Designing a minibinder for a DUF4352 domain-containing protein from Actinomycetota

Target sequence: MAKVQAAILSDVAYIRDGLVYLLAGGINRVTTELPGTLNVALTVMVELEAIEFGQTHQITVKIVHADSATRVGEASGQFHSGDTSKLGPGEPMLLPLVVPLKGINLPMYGPYDIHVSVNGEPQQLLTFRALAPRR

Starting binder sequence: LLEKARAYVEDFLPGGEILEEEIEEYFDEGEDATVIIFYIRYRKKEGGEEEEYNAIFIYIFDKDGNLIFPFELAIRDLN

Structure prediction before any mutation:
């Protein structure tokens, strides 16, 4: 089954030559006035076993304000393994995906949970806090 | 290849109304592949309710024009 090896928040992320390039990785605090807007990149590293090649896979990201249980946003999508011709027999694929978490409003300060699921299975939980700017 | 990629986007968005669209296309010389990215804001009715989404569609084509990677993602604010 498809498995998330790692997930990380950053300011910017993009894929080139099957590799992730990111700036300011490891975000767990977002400083903003309210109402705020989330503007980060979520990178998800998915491992696919050979029997999963050629299948369409689903990814779901749900963002919840932890203290109020308010759902503030979600992303859902699908992906497919890429070119597998360069892999050895039985070799798993490590597939990076970048989920741009933009345009999601942050209505409150405090902790938020990001739940990442693949094919309906929970895989990762990330957290961040929304904080007021210091004066 | 742009028209082929657009057909994939339309298959994903049956009945959706495109409100904004930006397209990025470039050739990755290291992989000998063409990358086409759509950034789309769209509106769609599901069960009588209209929903708005921000979406990204990434399609990578090899040198022969075969699709080797599709990634299609829709994002919405629930606030």
């Amino acid at each position: 089954m498809a498995k998330v090896q790692a997930a990380i928040l950053s300011d910017v992320a993009y894929i080139r030559d099957g590799l992730v390039y990111l700036l300011a990785g490891g975000i767990n605090r977002v400083t903003t006035e309210l109402p705020g807007t989330l503007n980060v990149a979520l990178t998800v590293m998915v491992e696919l076993e050979a029997i999963e090649f050629g299948q369409t896979h689903q990814i779901t990201v749900k963002i919840v304000h932890a203290d109020s249980a308010t759902r503030v946003g979600e992303a859902s999508g699908q992906f497919h393994s890429g070119d597998t011709s360069k892999l050895g027999p039985g070799e798993p694929m490590l597939l990076p995906l970048v989920v741009p978490l933009k345009g999601i409003n942050l209505p409150m300060y405090g902790p938020y949970d990001i739940h990442v699921s693949v094919n309906g299975e929970p895989q990762q939980l990330l957290t961040f806090r929304a904080l007021a700017p210091r004066r | 290849l742009l028209e082929k990629a657009r057909a994939y986007v339309e298959d994903f968005l049956p009945g959706g109304e495109i409100l904004e669209e930006e397209i990025e296309e470039y050739f990755d010389e290291g992989e000998d592949a063409t990358v086409i990215i759509f950034y789309i804001r769209y509106r769609k009715k599901e069960g009588g309710e209209e929903e708005e989404y921000n979406a990204i569609f990434i399609y990578i084509f090899d040198k022969d024009g075969n699709l080797i990677f599709p990634f299609e993602l829709a994002i919405r604010d629930l606030n």

All structures and changes in binding here come from computation, with nothing measured.

1. The first variant combines Glu31→Asn and Ile68→Arg. The binder's Glu31 sits in a loop against target Asp17, while its Ile68, in strand 4, grazes target Ser81, Gly82 and Asp83. The pair is expected to hurt, so the starting design remains the running best. Asn31 hardly reaches target Asp17, and Arg68 only brushes target Asp83. Binder Phe69 also shifts from target Leu95 toward Ser81 and Asp83, probably a poor trade for a hydrophobic ring.

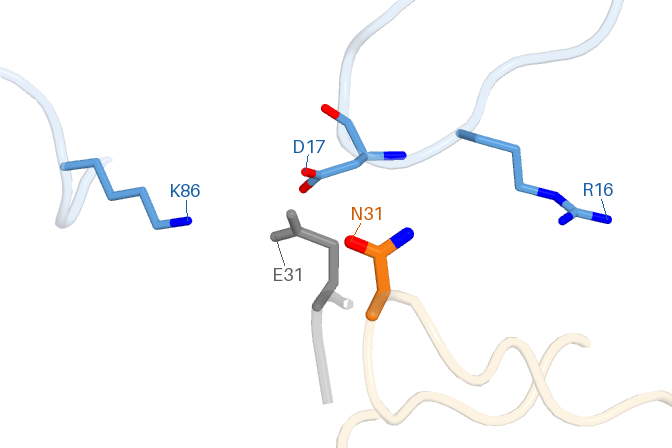
Glu31→Asn near target Arg16, Asp17 and Lys86, with the old side chain gray, the new one orange and target residues blue. The close-ups each come from a single predicted structure, whose polar contacts are dashed; a bond that most other predictions lack is treated as absent in the text.

2. Glu31→Leu changes the same neighbor of target Asp17, and Glu51→Lys changes a strand 3 residue with no stable target contact. The predicted effect is positive, and both mutations are kept. Leu31 rests against target Asp17, while Lys51 stays off the interface. Binder Tyr26 gains a hydrogen bond to target Arg16, although binder Arg76 loses its salt bridge to target Glu74. Leucine may preserve the contact while removing repulsion between acids, but the overall charge shift could also matter.

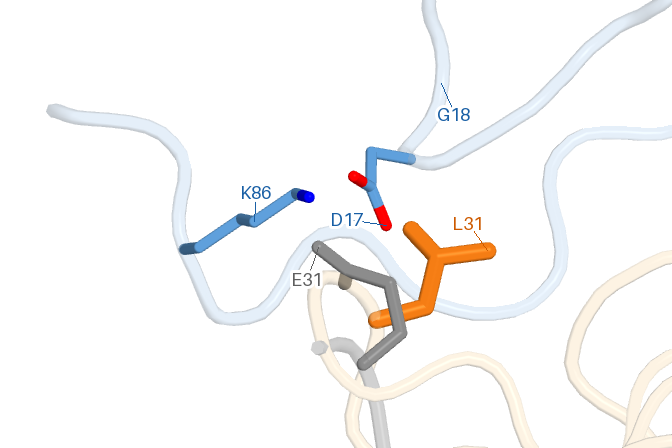
Glu31→Leu beside target Asp17, Gly18 and Lys86.

3. Next come Ala74→Lys and Asn79→Asp. Ala74, in strand 4, pairs backbone to backbone with target Ser76; the terminal Asn79 touches target Val72 and Pro107 and hydrogen-bonds to the backbone of target Asn105. This variant is expected to be a much weaker binder and is dropped. Lys74 keeps the pairing, but Asp79 merely grazes target Arg71, and packing against target Gln78 and Asp17 is lost elsewhere. Aspartate's side chain cannot donate a hydrogen bond, which may contribute.

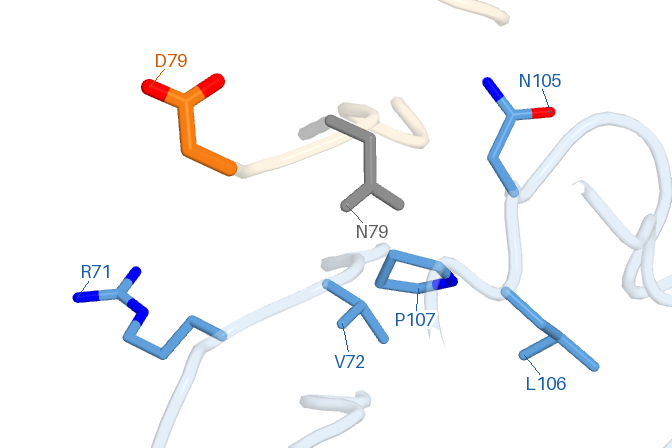
Asn79→Asp with target Arg71, Val72, Asn105 and Pro107.

4. Tyr26→Phe removes the hydroxyl from a strand 1 residue bonded to target Arg16, and Asn79→Gly removes the side chain beside target Asn105 and Pro107. Predicted binding is essentially unchanged, and the running best stands. Phe26 still lies against target Arg16, and Gly79 makes a backbone hydrogen bond with target Val72. Asn79's side chain looks dispensable, so its lost contacts alone probably do not explain variant 3.

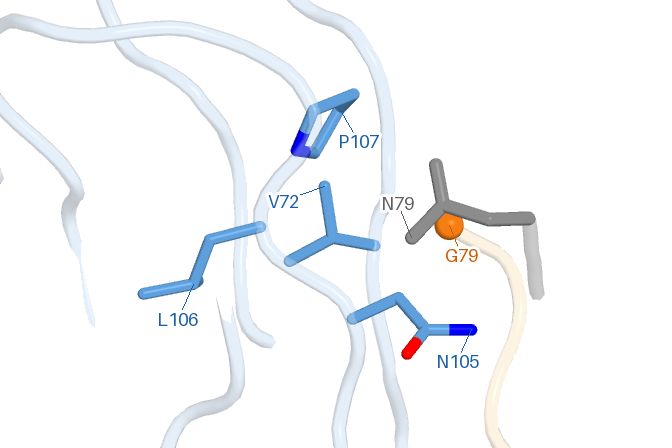
Asn79→Gly with target Val72, Asn105, Leu106 and Pro107.

5. Leu13→Ile alters a loop residue with no lasting target contact. Asp77→Asn alters a strand 4 residue that touches target Ile104 and hydrogen-bonds to both backbone and side chain of target Asn105. The combination is computed to be favorable and becomes the running best. Asn77 keeps the packing and backbone bond at target Asn105, but contact with target Ile104 fades. The contacts do not explain the gain; a neutral amide may be cheaper to shield from water than a carboxylate.

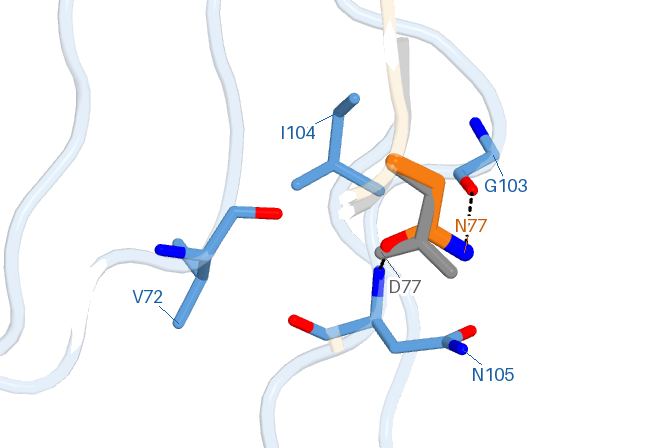
Asp77→Asn among target Val72, Gly103, Ile104 and Asn105.

6. Phe12→Asn replaces a helix residue lying against target Gln78. Asp28→Tyr replaces a strand 1 residue that hydrogen-bonds to the backbone of target Asp17, despite their like charges. By the model, this variant is far less likely to bind, and it is discarded. No reliable bound arrangement emerges, so its contacts cannot be read. Losing that bond, crowding the target loop or destabilizing the binder's helix could each be responsible.

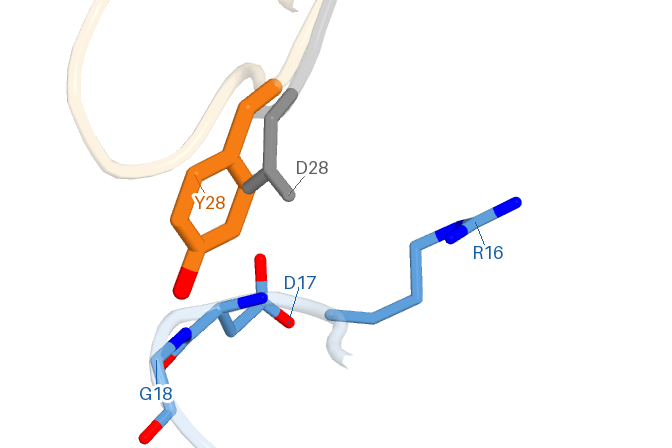
Asp28→Tyr, overlaid on the earlier design's pose, near target Arg16, Asp17 and Gly18.

7. Phe71→Tyr and Asn77→Ser both fall in strand 4, where the old residues touch target Leu97 and Asn105 respectively. The predicted effect is neutral, and neither is kept. Tyr71 retains its packing and adds a hydrogen bond to the backbone of target Val98. Ser77 touches target Ile104 and still bonds to the backbone of target Asn105, suggesting that another small, neutral polar residue can serve here.

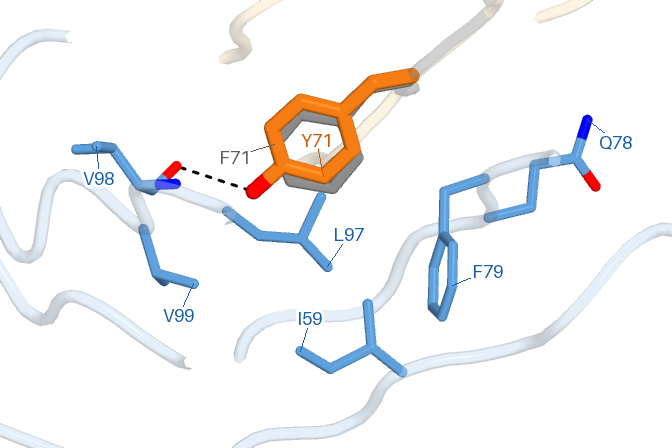
Phe71→Tyr with target Phe79, Leu97, Val98 and Val99.

8. This variant carries Phe12→Tyr, next to target Gln78, and Ile56→Gln, where strand 3 meets target Pro100. It is expected to bind about as well as the running best, which stays. Both contacts survive, and Gln56 bonds to the backbone of target Val98, while a salt bridge from binder Glu24 to target Arg16 disappears. The new hydrogen bond may only repay the cost of taking polar groups out of water.

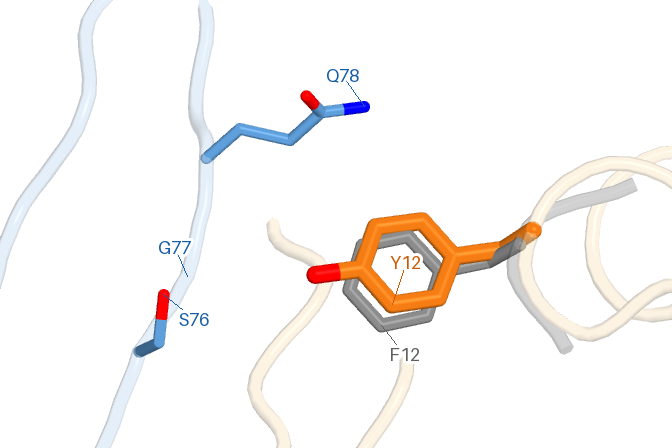
Phe12→Tyr beside target Ser76, Gly77 and Gln78.

9. Leu31→Asn changes the loop contact with target Asp17, and Arg76→Asn changes a strand 4 residue whose backbone pairs with target Glu74. Together they are expected to hurt badly, and both are dropped. Asn76 keeps the pairing, but Asn31 scarcely meets target Asp17, and binder Asp28 loses its bond there. A looser loop is a plausible cause, as are asparagine's low strand preference and the loss of positive charge near target Glu74.

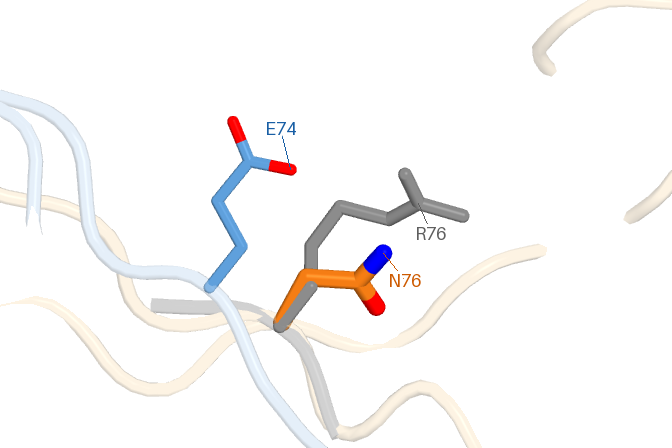
Arg76→Asn opposite target Glu74.

10. Gly30→Lys comes with Ala74→Met. Both old residues bond through their backbones, the loop glycine to target Asp17 and the alanine to target Ser76. The predicted effect is strongly negative, leaving the running best in place. Met74 stays paired, but Lys30 trades the hydrogen bond for packing, and binder Leu31 comes away from target Asp17. The loop may need a backbone shape that glycine adopts most easily.

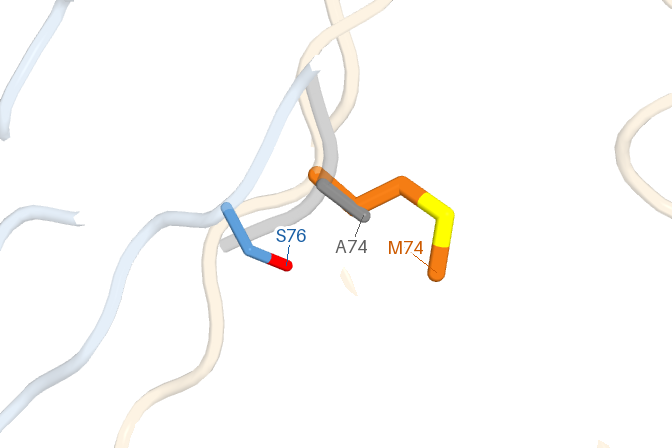
Ala74→Met opposite target Ser76.

11. Tyr26→Gln replaces the ring against target Arg16. Leu78→Lys replaces a tail residue that lies across target Arg71 through Glu74 and pairs with the backbone of target Val72. This is computed to be highly unfavorable and is not kept. The binder can no longer be placed on the target with confidence. Both mutations swap a broad packing surface for a flexible polar chain, and either might be the cause.

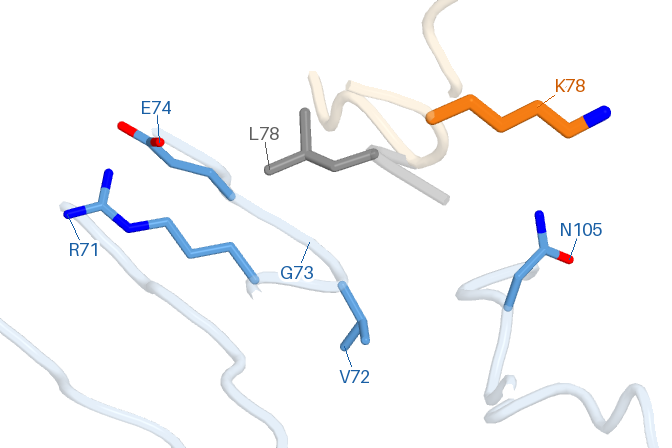
Leu78→Lys with target Arg71, Val72, Gly73 and Glu74.

12. Ile56→Leu and Ile75→Val change residues that both touch target Pro100, with Ile75, in strand 4, also meeting target Ala75. Little difference in binding is predicted, so the running best holds. Leu56 still reaches target Pro100, whereas Val75 keeps only target Ala75, and binder Leu73 loses some packing. This patch appears to tolerate modest changes in aliphatic shape.

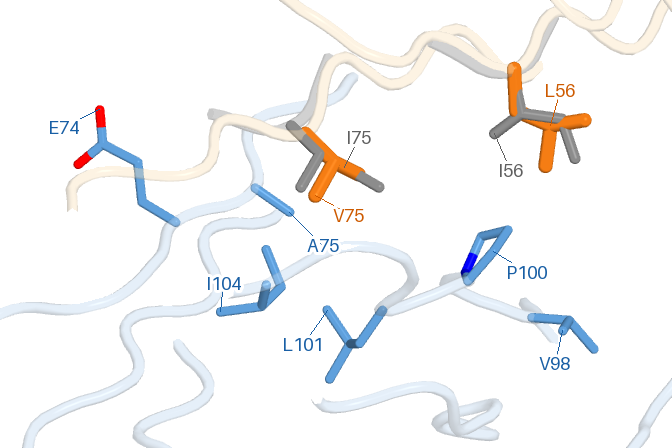
Ile75→Val and Ile56→Leu near target Ala75, Val98, Pro100 and Ile104.

13. Ala74→Met and Arg76→Gln alter the residues paired with target Ser76 and Glu74. The result is expected to be a weaker binder and is set aside. Both backbone pairings persist. Binder Glu24 loses its salt bridge to target Arg16, but that also happens in neutral variants, so the contacts offer little explanation. Extra bulk at binder position 74 or lost charge at 76 may be the cost.

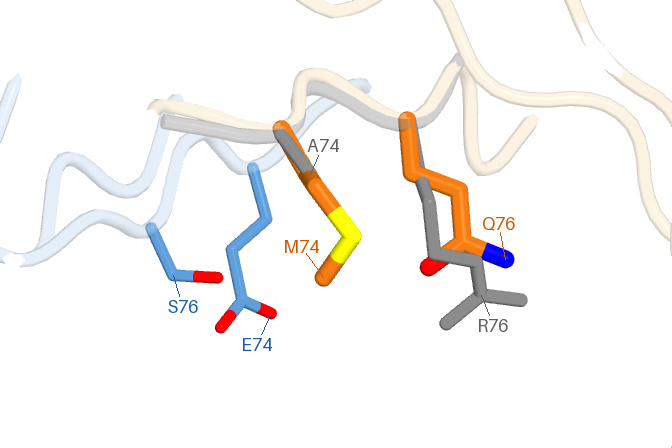
Arg76→Gln and Ala74→Met opposite target Glu74 and Ser76.

14. Leu31→Ala shortens the side chain against target Asp17, and Asn77→Glu puts an acid where the binder bonds to the backbone of target Asn105. The model makes binding much less likely, and neither mutation is retained. Ala31 swaps packing for a backbone hydrogen bond. Glu77 bonds to the side chain of target Asn105 instead of its backbone, and binder Asn79 loses contacts with target Val72 and Asn105. As with variant 5, this fits a preference for a neutral residue at binder position 77, though losing leucine may matter too.

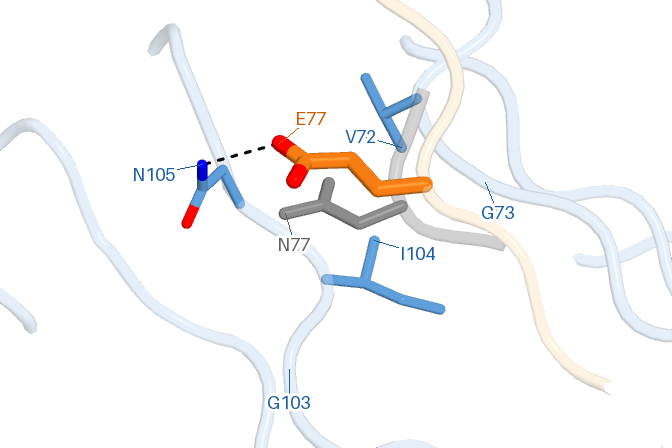
Asn77→Glu among target Val72, Gly103, Ile104 and Asn105.

15. Pro70→Leu changes a strand 4 residue that touches and pairs with target His80, and Ile75→Val again trims the side chain against target Ala75 and Pro100. The pair is expected to help, and both join the running best. Leu70 keeps proline's contacts and also reaches target Gln78, while Val75 gives up target Pro100. Binder Ile68 gains a backbone hydrogen bond with target Gly82, and binder Phe69 and Phe71 gain packing against target Leu97 and Val98 respectively. Proline distorts strands, so replacing it plausibly lets the pairing extend.

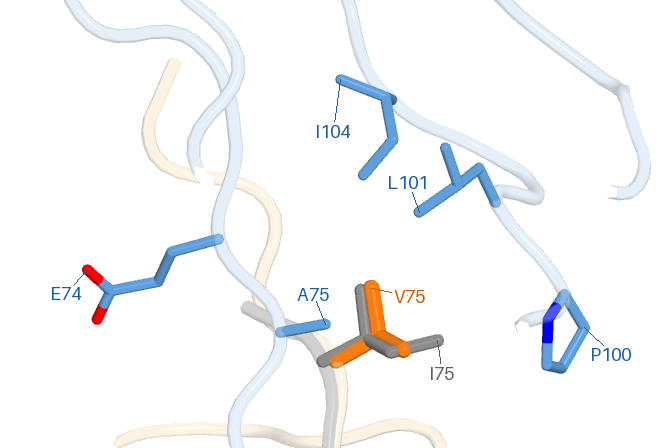
Ile75→Val near target Ala75, Pro100 and Ile104.

16. Phe71→Tyr revisits the ring on target Leu97 and Val98, alongside Glu72→Asp, at a strand 4 residue bonded to both backbone and side chain of target Gln78. Computed binding barely moves, and the running best is unchanged. Tyr71 again bonds to the backbone of target Val98, and Asp72 keeps glutamate's bonds while adding packing. As in variant 7, the hydroxyl seems to fit without offering a net benefit.

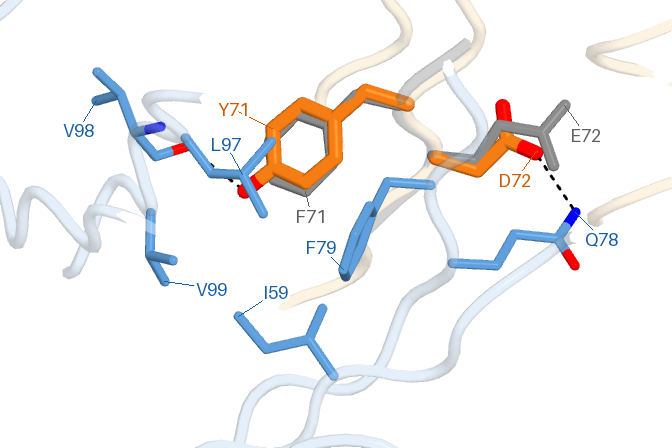
Phe71→Tyr and Glu72→Asp with target Gln78, Phe79, Leu97 and Val98.

17. Glu72→Asp, opposite target Gln78, now accompanies Val75→Ile, beside target Ala75. These are expected neither to help nor to hurt, and are not adopted. Asp72 holds its bonds and Ile75 regains target Pro100, while binder Phe71 loses target Val98. Valine and isoleucine look interchangeable, which points toward Leu70 as the source of the gain in variant 15, although no variant isolates it.

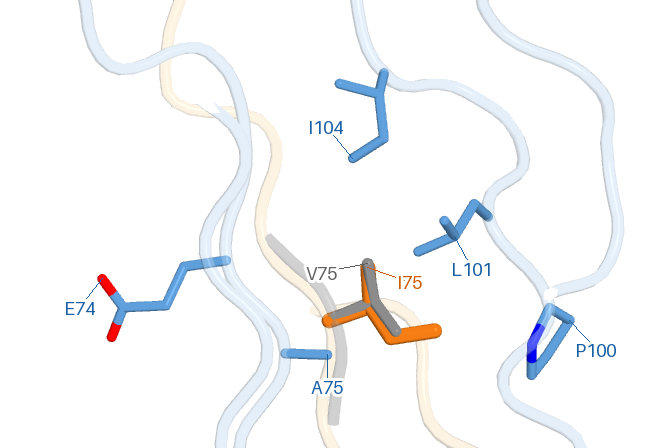
Val75→Ile near target Ala75, Pro100 and Ile104.

18. Glu24→Tyr changes a strand 1 residue that now has no consistent target contact, and Asn79→Gln lengthens the terminal residue, now bonded to target Arg71 and Asn105. The predicted effect is negligible, so the running best remains. Tyr24 finds no stable partner. Gln79 keeps the bond to the backbone of target Arg71 and exchanges the other for packing on target Val72 and Pro107. The terminus seems to have several comparable ways to settle.

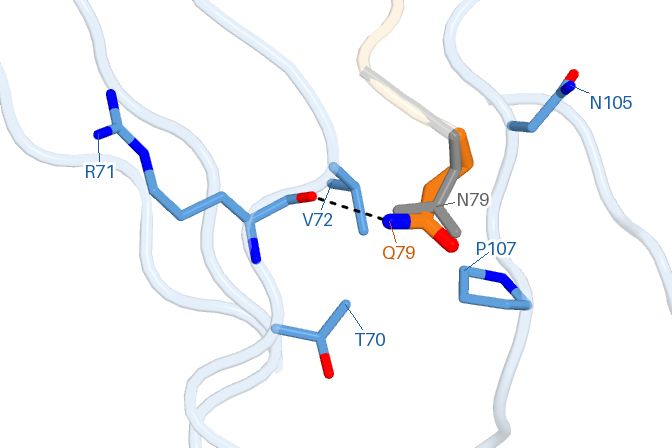
Asn79→Gln with target Arg71, Val72, Asn105 and Pro107.

The overall best is variant 15, which carries Leu13→Ile, Glu31→Leu, Glu51→Lys, Pro70→Leu, Ile75→Val and Asp77→Asn. It is expected to be a much stronger binder than the starting design, and its interface is predicted with confidence.

Final binder sequence: LLEKARAYVEDFIPGGEILEEEIEEYFDEGLDATVIIFYIRYRKKEGGEEKEYNAIFIYIFDKDGNLIFLFELAVRNLN

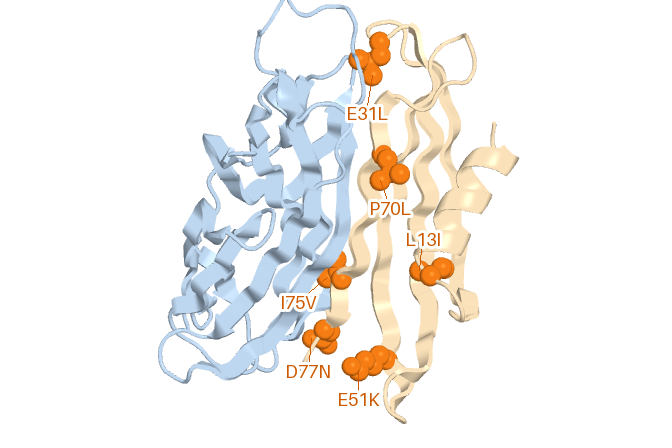
The final complex, with the target pale blue, the binder pale orange and side chains that differ from the start as orange spheres.

The predictions favor a binder that lays a strand alongside one of the target's. Binder residues 68, 70, 72, 74, 76 and 78 pair through their backbones with target Gly82, His80, Gln78, Ser76, Glu74 and Val72 respectively. Between them, aromatic residues at 69 and 71 and aliphatic ones at 73 and 75 cover target Leu95, Leu97, Val98, Val99 and Ala75, while binder Ile56 meets target Pro100. Along this stretch of the binder, the favored designs have leucine at 70 and 78, either acid at 72, alanine at 74, arginine at 76 and a small, neutral polar residue at 77. At target Arg16 and Asp17, the predictions favor a binder with an aromatic ring at 26, followed by Asp28, Gly30 and Leu31.

The binder changes that accompany predicted losses are acids at 77 or 79, long side chains at 74, arginine at 68, loss of Arg76, polar replacements for Phe12, Tyr26 or Leu78 that lack a ring, and disruption of residues 28 to 31. Because the mutations come in pairs, each of these single-position preferences is an inference.